Designing a minibinder against a ribonuclease P protein

How can a small helical protein grip a surface where positively charged arginines lie among nonpolar side chains? Nonpolar groups favor burial, while charged ones need water or a polar partner. This is the problem posed by our site on the ribonuclease P protein component from Betaproteobacteria.

Target: MTSLTPARIRGSAHYRLRGTGAFEAVFRAGRRIDGRFLQLVAAPALRSPGRVGYVIGGKAIPRAVDRNRLRRRLRETLRAARPAIAIYDVIVRVKGAVATGEIHAAAAEGPVLVEKLLAARIP

Starting 80-residue binder: MSYANLAAVLRMDLDADQYLTVVMEYIDMMAEELARDNSPETRAKVERVFRALYDRAPPEIKERIQRKFDRLMRRFPPAQ

This is the structural model for those sequences.
């Protein structure tokens, strides 16, 4: 029903976690939530608002089309979690090999892991 | 336009800095929506969402977020 474009407002570049030091800080201090294919690492945002980084490597997913499809799905997931997720700097990473036939299942973990992260803040 | 996760945010255990972070992002979303559609209906929705955020806000930031919201609404005055 709703065709409002604003819900997809900011491009991922606006909220992109940037720089090796920023990624290292999240990996060092972040809480980890594991799925079968993905790991979500979240630390309190160092600068308001929190930012998102993605680690989707060629060793895990050799085909660029598969990596791009997963990345797009995860960007949509993380965008949908805003503004609530903005309290964190978040990294979403692929843990191990993901075959072409498993991309949908890997992407489907995104919302589950985000839900677990956010639910931890609700008494 | 969806003010996604509003119900969850209102239930979350957030300190003042975290709450302010979330509210500021909602205000950015409101600005984008008003820029696209400054109708009475959109303005009423924006005001209702802000009031919900304000009522739950930690006392020490209420004045600050109110000033930010007032500045937003001055940027988008009612037509006519």
């Amino acid at each position: 029903m709703t065709s409002l474009t604003p819900a997809r407002i900011r491009g991922s570049a606006h909220y992109r976690l940037r720089g090796t030091g920023a990624f290292e800080a999240v990996f060092r201090a972040g809480r980890r939530i594991d799925g079968r294919f993905l790991q979500l690492v979240a630390a309190p945002a160092l600068r308001s608002p929190g930012r998102v980084g993605y680690v989707i490597g060629g060793k895990a997913i050799p085909r660029a089309v598969d990596r791009n499809r997963l990345r797009r799905r995860l960007r949509e997931t993380l965008r949908a979690a805003r503004p609530a997720i903005a309290i964190y700097d978040v990294i979403v990473r692929v843990k191990g090999a993901v075959a072409t036939g498993e991309i949908h299942a890997a992407a489907a973990e995104g919302p589950v892991l985000v839900e677990k992260l956010l639910a931890a803040r609700i008494p | 336009m969806s003010y996604a996760n509003l119900a969850a945010v209102l239930r979350m255990d957030l300190d003042a800095d975290q709450y302010l972070t979330v509210v500021m992002e909602y205000i950015d979303m409101m600005a984008e929506e008003l820029a696209r559609d400054n109708s009475p209906e959109t303005r009423a929705k924006v005001e209702r969402v802000f009031r919900a955020l304000y009522d739950r806000a930690p006392p020490e930031i209420k004045e600050r977020i109110q000033r930010k919201f007032d500045r937003l609404m001055r940027r988008f005055p009612p037509a006519q």

All structures and effects here come from computer prediction, and real binding may differ. Each candidate is built from and compared with the current lead, initially the starting binder, and its mutations are kept only if it takes over. Residues belong to the binder unless marked as the target's.

1. What follows from p.Ser2Pro and p.Ala8Ile? Ser2 lies away from the interface, and Ala8, in the first helix, grazes target Ile122. Prediction: Affinity is expected to rise, and this becomes the current lead. Pro2 makes no lasting contact and Ile8 still only grazes Ile122. A larger nonpolar group may suit that neighbor, but the contacts do not explain the gain.

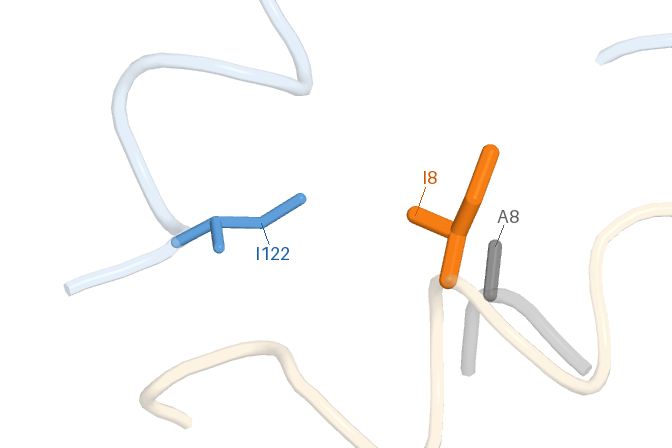
p.Ala8Ile beside target Ile122; close-ups show old side chains in gray, new ones in orange and target residues in blue. In every panel, a dashed line is a polar contact in that particular model; some don't hold up in repeat predictions, and the text doesn't count them.

2. Arg11 rests against target Ile122, and loop residue Leu14 against target Ile87. What do p.Arg11Gln and p.Leu14Ile do? Prediction: Computed affinity is about unchanged. Gln11 brushes target residues 121 to 123, while Ile14 keeps the Ile87 contact, as a similar hydrocarbon might. Elsewhere, Glu25 trades a salt bridge for a hydrogen bond, and Gln18 loses its bond to target Arg121.

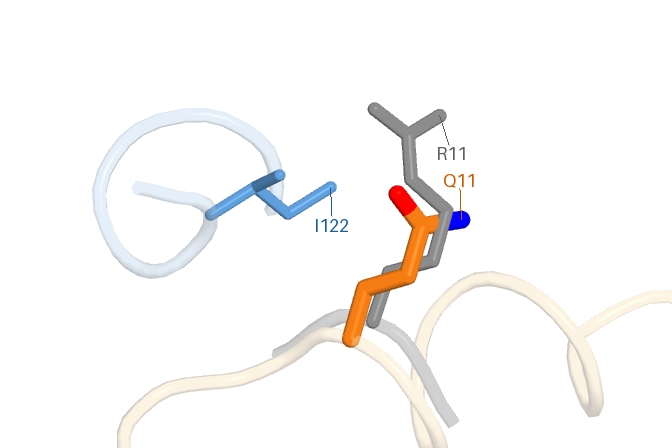
p.Arg11Gln with target Ile122.

3. In the second helix, Thr21 hydrogen-bonds to target Ser48 and touches Pro49 and Ala86; Tyr26 meets target Pro83, and Asp28 skims target Arg8. How do p.Thr21Val, p.Tyr26His and p.Asp28Ser fare? Prediction: This is expected to be a weaker binder. Val21 retains only Ala86, His26 stays on Pro83, and Ser28 makes glancing contacts. Valine lacks threonine's hydroxyl, so the lost hydrogen bond is a plausible contributor.

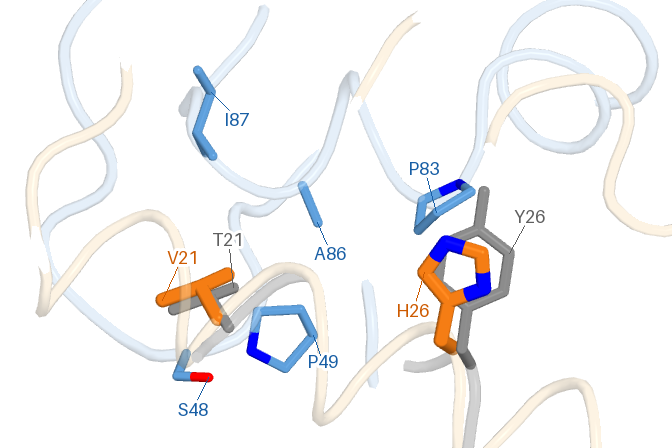
p.Thr21Val and p.Tyr26His with target Ser48, Pro49, Pro83, Ala86 and Ile87.

4. Ile8 and Arg11 adjoin target Ile122, while the Asp13 backbone hydrogen-bonds to target Arg121 and the residue leans on target Pro123. What happens with p.Ile8Lys, p.Arg11Glu and p.Asp13Asn? Prediction: Modelled affinity falls sharply. Lys8 pairs with target Glu115 and meets Leu118, but Glu11 and Asn13 disengage. The new salt bridge apparently cannot repay the loss of the loop's anchor, though no mutation is tested alone.

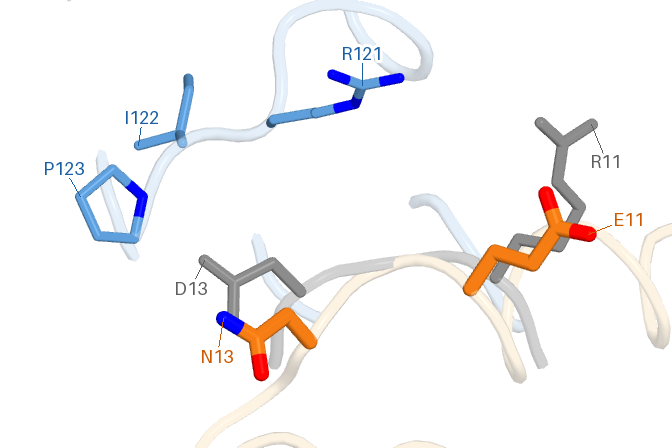
p.Asp13Asn and p.Arg11Glu with target Arg121, Ile122 and Pro123.

5. Consider p.Arg11Phe, p.Gln18Ile and p.Glu32Arg. Arg11 touches target Ile122, Gln18 meets target Ile87 and hydrogen-bonds to Arg121, and Glu32 forms a salt bridge with target Arg8. Which way does affinity move? Prediction: The trio is expected to reduce affinity greatly. The binder cannot be placed reliably, so its contacts are unknown. Removing a hydrogen-bonding group and reversing a charge near arginines could both hurt.

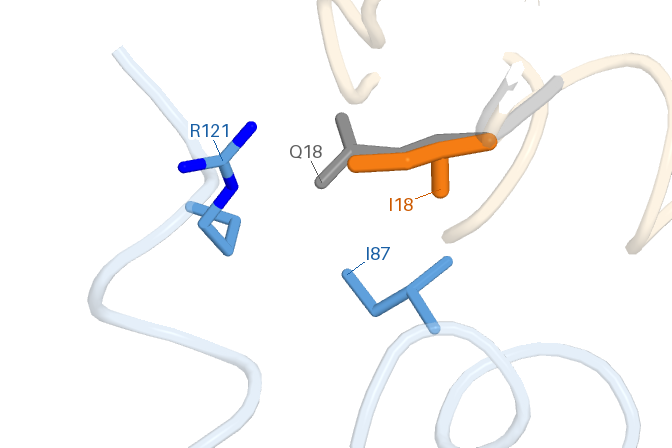
p.Gln18Ile, overlaid on the earlier design's pose, with target Ile87 and Arg121.

6. Met12, in the loop, lies against target Arg121. What comes of p.Met12Leu alone? Prediction: Predicted affinity drops steeply. Leu12 still touches Arg121, and Thr21 loses target Ala86, which hardly accounts for so large an effect. Perhaps branched leucine fits less easily than flexible methionine.

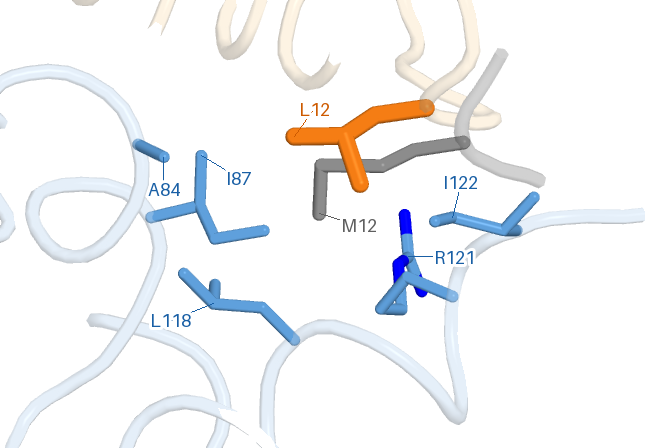
p.Met12Leu among target Ala84, Ile87, Leu118, Arg121 and Ile122.

7. Met12 and Gln18 both contact target Arg121, and Gln18 also meets Ile87. What about p.Met12Ser with p.Gln18Glu? Prediction: Expected affinity holds roughly level. Ser12 keeps its contact, and Glu18 forms a salt bridge with Arg121 while staying on Ile87, which Leu14 leaves. Either a small residue is tolerated at position 12, or the new charge pair offsets its cost.

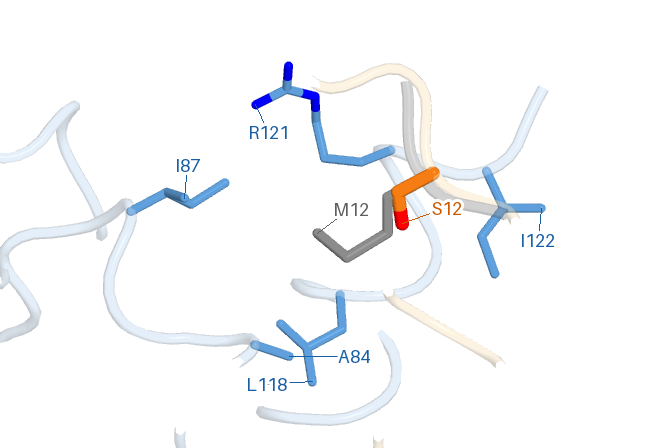
p.Met12Ser among target Ala84, Ile87, Leu118, Arg121 and Ile122.

8. Met29, in the second helix, sits against target Pro83. What is the effect of p.Met29Phe? Prediction: A far weaker binder is expected. Phe29 has no lasting contact with the target. Both side chains are nonpolar, so shape probably matters: a rigid ring may not settle where methionine can bend.

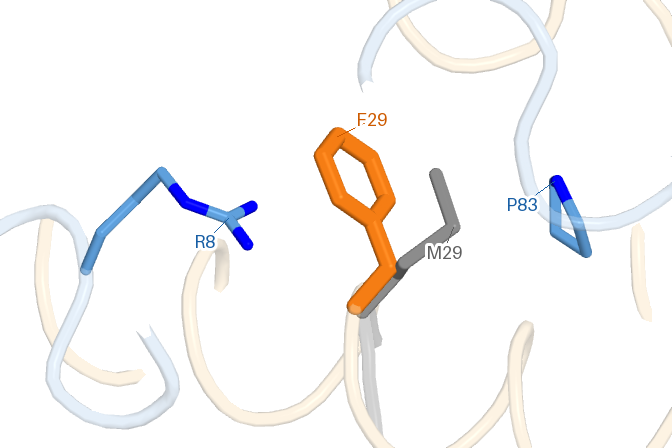
p.Met29Phe with target Arg8 and Pro83.

9. Arg11, Leu14 and Val22 touch target Ile122, Ile87 and Pro83, respectively. Where do p.Arg11Thr, p.Leu14Trp and p.Val22Arg take the design? Prediction: Computed affinity falls. The binder docks differently, with Thr11 disengaged, Trp14 on target Phe23 and Val55, and Arg22 against target Phe23 and paired with Glu24. The added bulk and charge may be incompatible with the original nonpolar seat.

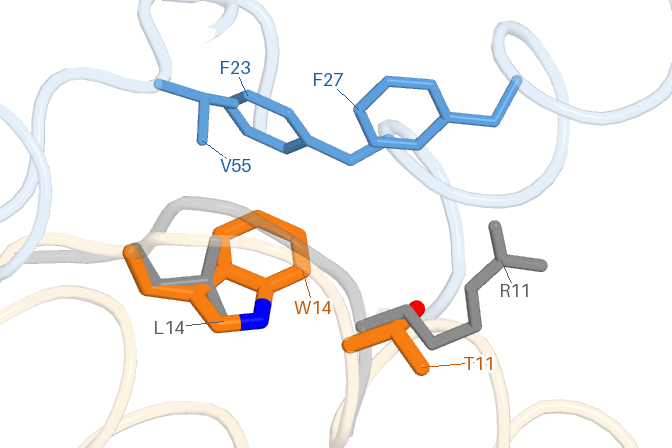
p.Leu14Trp and p.Arg11Thr, with the old binder overlaid on the new pose, near target Phe23, Phe27 and Val55.

10. Ala4 skims target Ala80, Arg82 and Pro83, and Leu14 rests on target Ile87. How does the binder respond to p.Ala4Trp and p.Leu14Lys? Prediction: These mutations are expected to reduce affinity. The binder shifts, Trp4 reaching target Glu115 and Leu118 while Lys14 merely brushes target Arg121. Asn5 and Gln18 each lose a hydrogen bond. Tryptophan may displace the helix, and lysine is a poor match for Ile87.

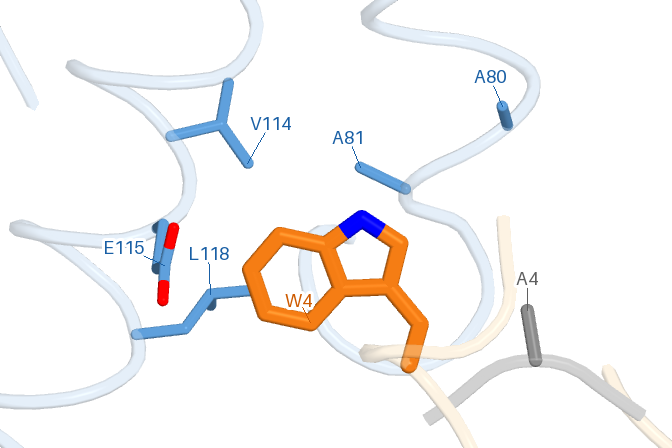
p.Ala4Trp, with the old binder overlaid on the new pose, near target Ala80, Ala81, Val114, Glu115 and Leu118.

11. Glu25 forms a salt bridge with target Arg82 and touches Pro83 and Ala86; Met29 also meets Pro83, and Ala4 grazes the same region. What results from p.Ala4Gly, p.Glu25Ala and p.Met29Gln? Prediction: Predicted affinity declines. Gly4 loses touch, while Ala25 and Gln29 contact only Pro83. Glycine can loosen a helix and glutamine is more polar than methionine, but the three effects cannot be separated.

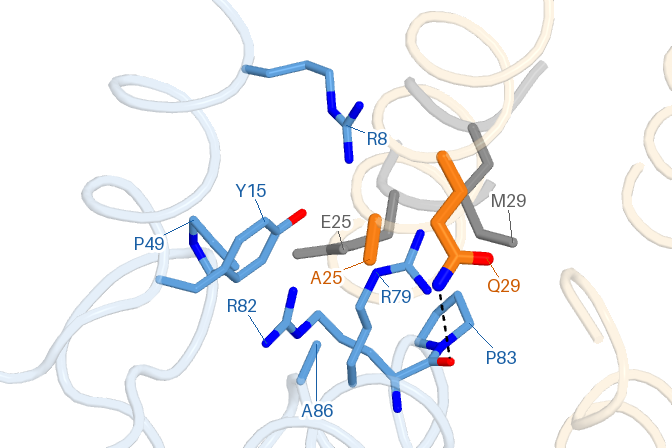
p.Glu25Ala and p.Met29Gln with target Arg8, Tyr15, Pro49, Arg79, Arg82, Pro83 and Ala86.

12. Arg71, in the fourth helix, makes no persistent target contact. Does p.Arg71Glu matter? Prediction: Modelled affinity is essentially the same. Glu71 is equally detached, although Glu25 gains a hydrogen bond to target Tyr15. Reversing a charge here seems to count for little.

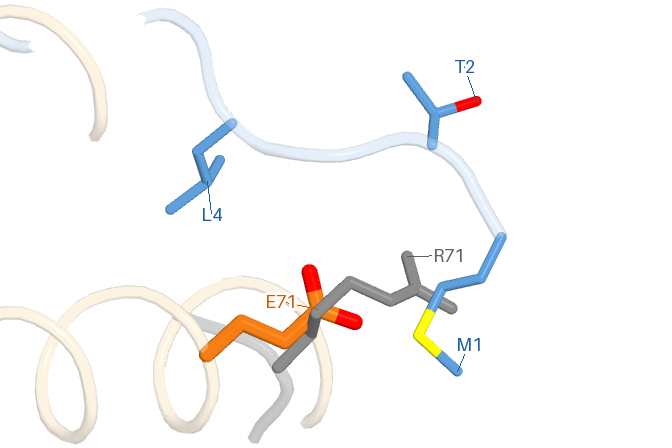
p.Arg71Glu with target Met1, Thr2 and Leu4.

13. Arg75, a helical turn further on, also lacks a target partner. What does p.Arg75Ala bring? Prediction: No real change in affinity is expected. Ala75 likewise stays clear, suggesting that this side chain contributes little.

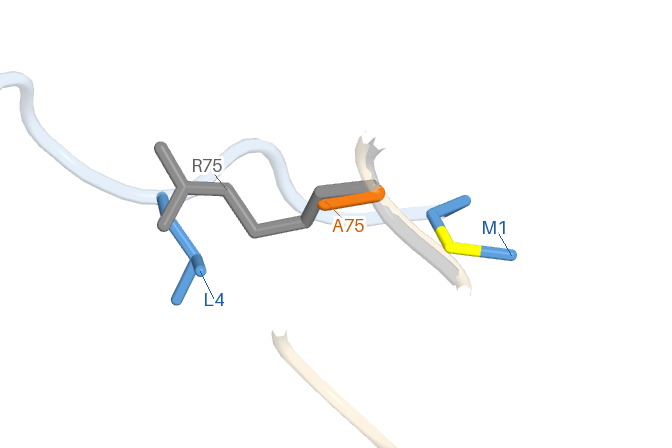
p.Arg75Ala, with the old binder overlaid on the new pose, near target Met1 and Leu4.

14. Asp28 only grazes target Arg8. What happens with p.Asp28Lys? Prediction: It is expected to enhance affinity, and becomes the current lead. Lys28 lightly touches target His14, Tyr15 and Pro49, and Glu25 hydrogen-bonds to Tyr15. Lysine may steady nearby Glu25, but that bond also appears in candidates that gain nothing, so the cause is uncertain.

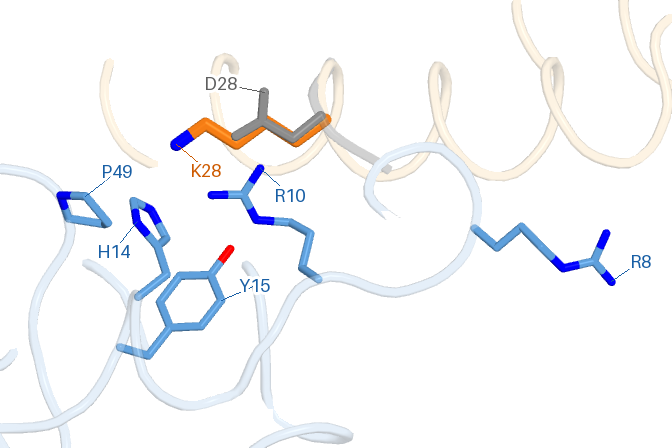
p.Asp28Lys with target Arg8, Arg10, His14, Tyr15 and Pro49.

15. Ala7 and Leu20 lie outside the interface, while Lys28 brushes target His14, Tyr15 and Pro49. How do p.Ala7Pro, p.Leu20Val and p.Lys28Asp compare? Prediction: Expected affinity falls. Asp28 forms a salt bridge with target Arg10, and the other two remain out of contact. Proline and valine both suit helices poorly, and the reversal at position 28 may also cost something.

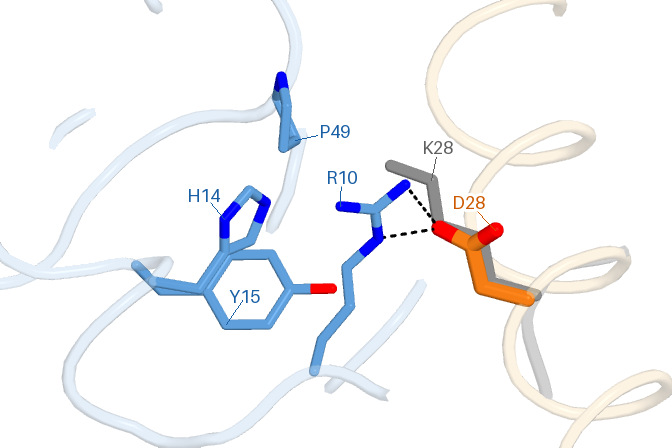
p.Lys28Asp with target Arg10, His14, Tyr15 and Pro49.

16. Glu25 hydrogen-bonds to target Tyr15 and touches Pro49 and Pro83, Lys28 makes its light contacts nearby, and Arg51, in the third helix, makes none. What of p.Glu25Ala, p.Lys28Asp and p.Arg51Gln? Prediction: This is expected to be a stronger binder, and it takes over as the current lead. Ala25 nestles against Tyr15 and Pro83, Asp28 pairs with target Arg10 and hydrogen-bonds to Tyr15, and Gln51 stays clear. Asp28 may work better without a neighboring acid, though the individual contributions are unresolved.

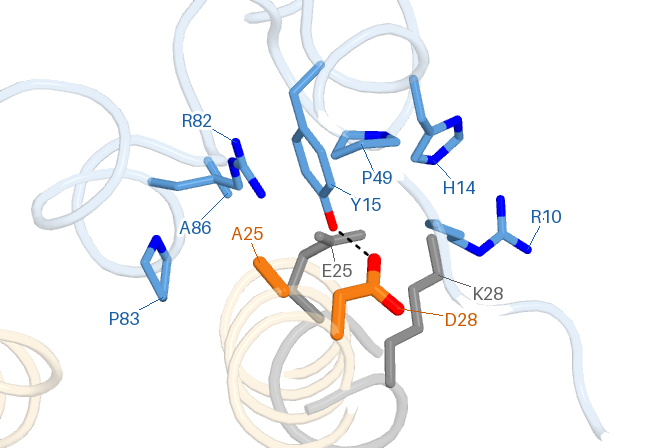
p.Glu25Ala and p.Lys28Asp with target Arg10, His14, Tyr15, Pro49, Arg82, Pro83 and Ala86.

17. Met29 now meets target Ala80 and Pro83, while Lys68 and Arg71 have no target partners. What do p.Met29Gln, p.Lys68Arg and p.Arg71Glu produce? Prediction: Computed affinity goes down. Gln29 loses Ala80, Arg68 approaches the like charge of target Arg10, and Glu71 stays detached. Since p.Arg71Glu alone was neutral earlier, lost nonpolar contact and repulsion are the likelier causes.

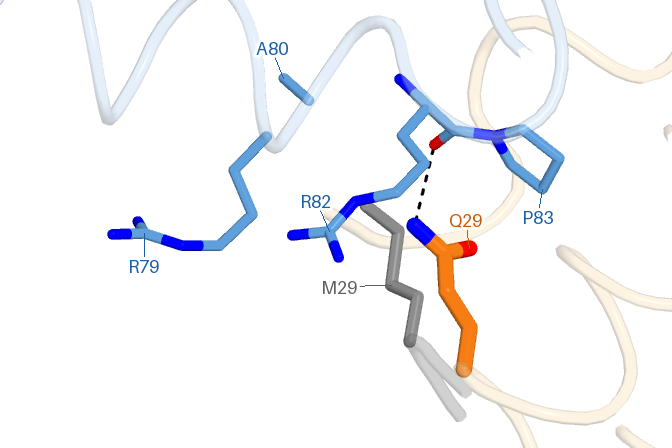
p.Met29Gln with target Arg79, Ala80, Arg82 and Pro83.

Candidate 16 is the best overall, with a confidently modelled interface and much higher predicted affinity than the start. It carries p.Ser2Pro, p.Ala8Ile, p.Glu25Ala and p.Arg51Gln, with Asp28 restored.

Final binder: MPYANLAIVLRMDLDADQYLTVVMAYIDMMAEELARDNSPETRAKVERVFQALYDRAPPEIKERIQRKFDRLMRRFPPAQ

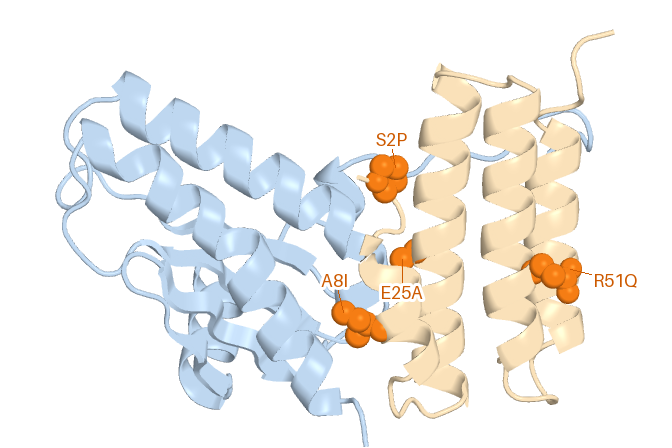
The final complex, with the target pale blue, the binder pale orange and side chains that differ from the start as orange spheres.

The predictions favor a nonpolar center with polar partners around it. Ile8 covers target Leu118 and Ile122, leucine or isoleucine at position 14 meets target Ile87, and Ala25, Tyr26 and flexible Met29 surround target Pro83. Target Arg121 takes backbone hydrogen bonds from Asp13 and a polar partner, glutamine or glutamate, at position 18, while Thr21 offers a hydroxyl to target Ser48. With alanine at position 25, Asp28 engages target Arg10 and Tyr15, and Glu32 pairs with target Arg79 and Arg82.

The clearest things to avoid are leucine at position 12 and phenylalanine at 29. With less certainty, because they come in combinations, the predictions also disfavor bulk at 4, tryptophan or lysine at 14, positive charge at 22 or 32, glutamine at 29, and helix-disrupting residues in the first helix.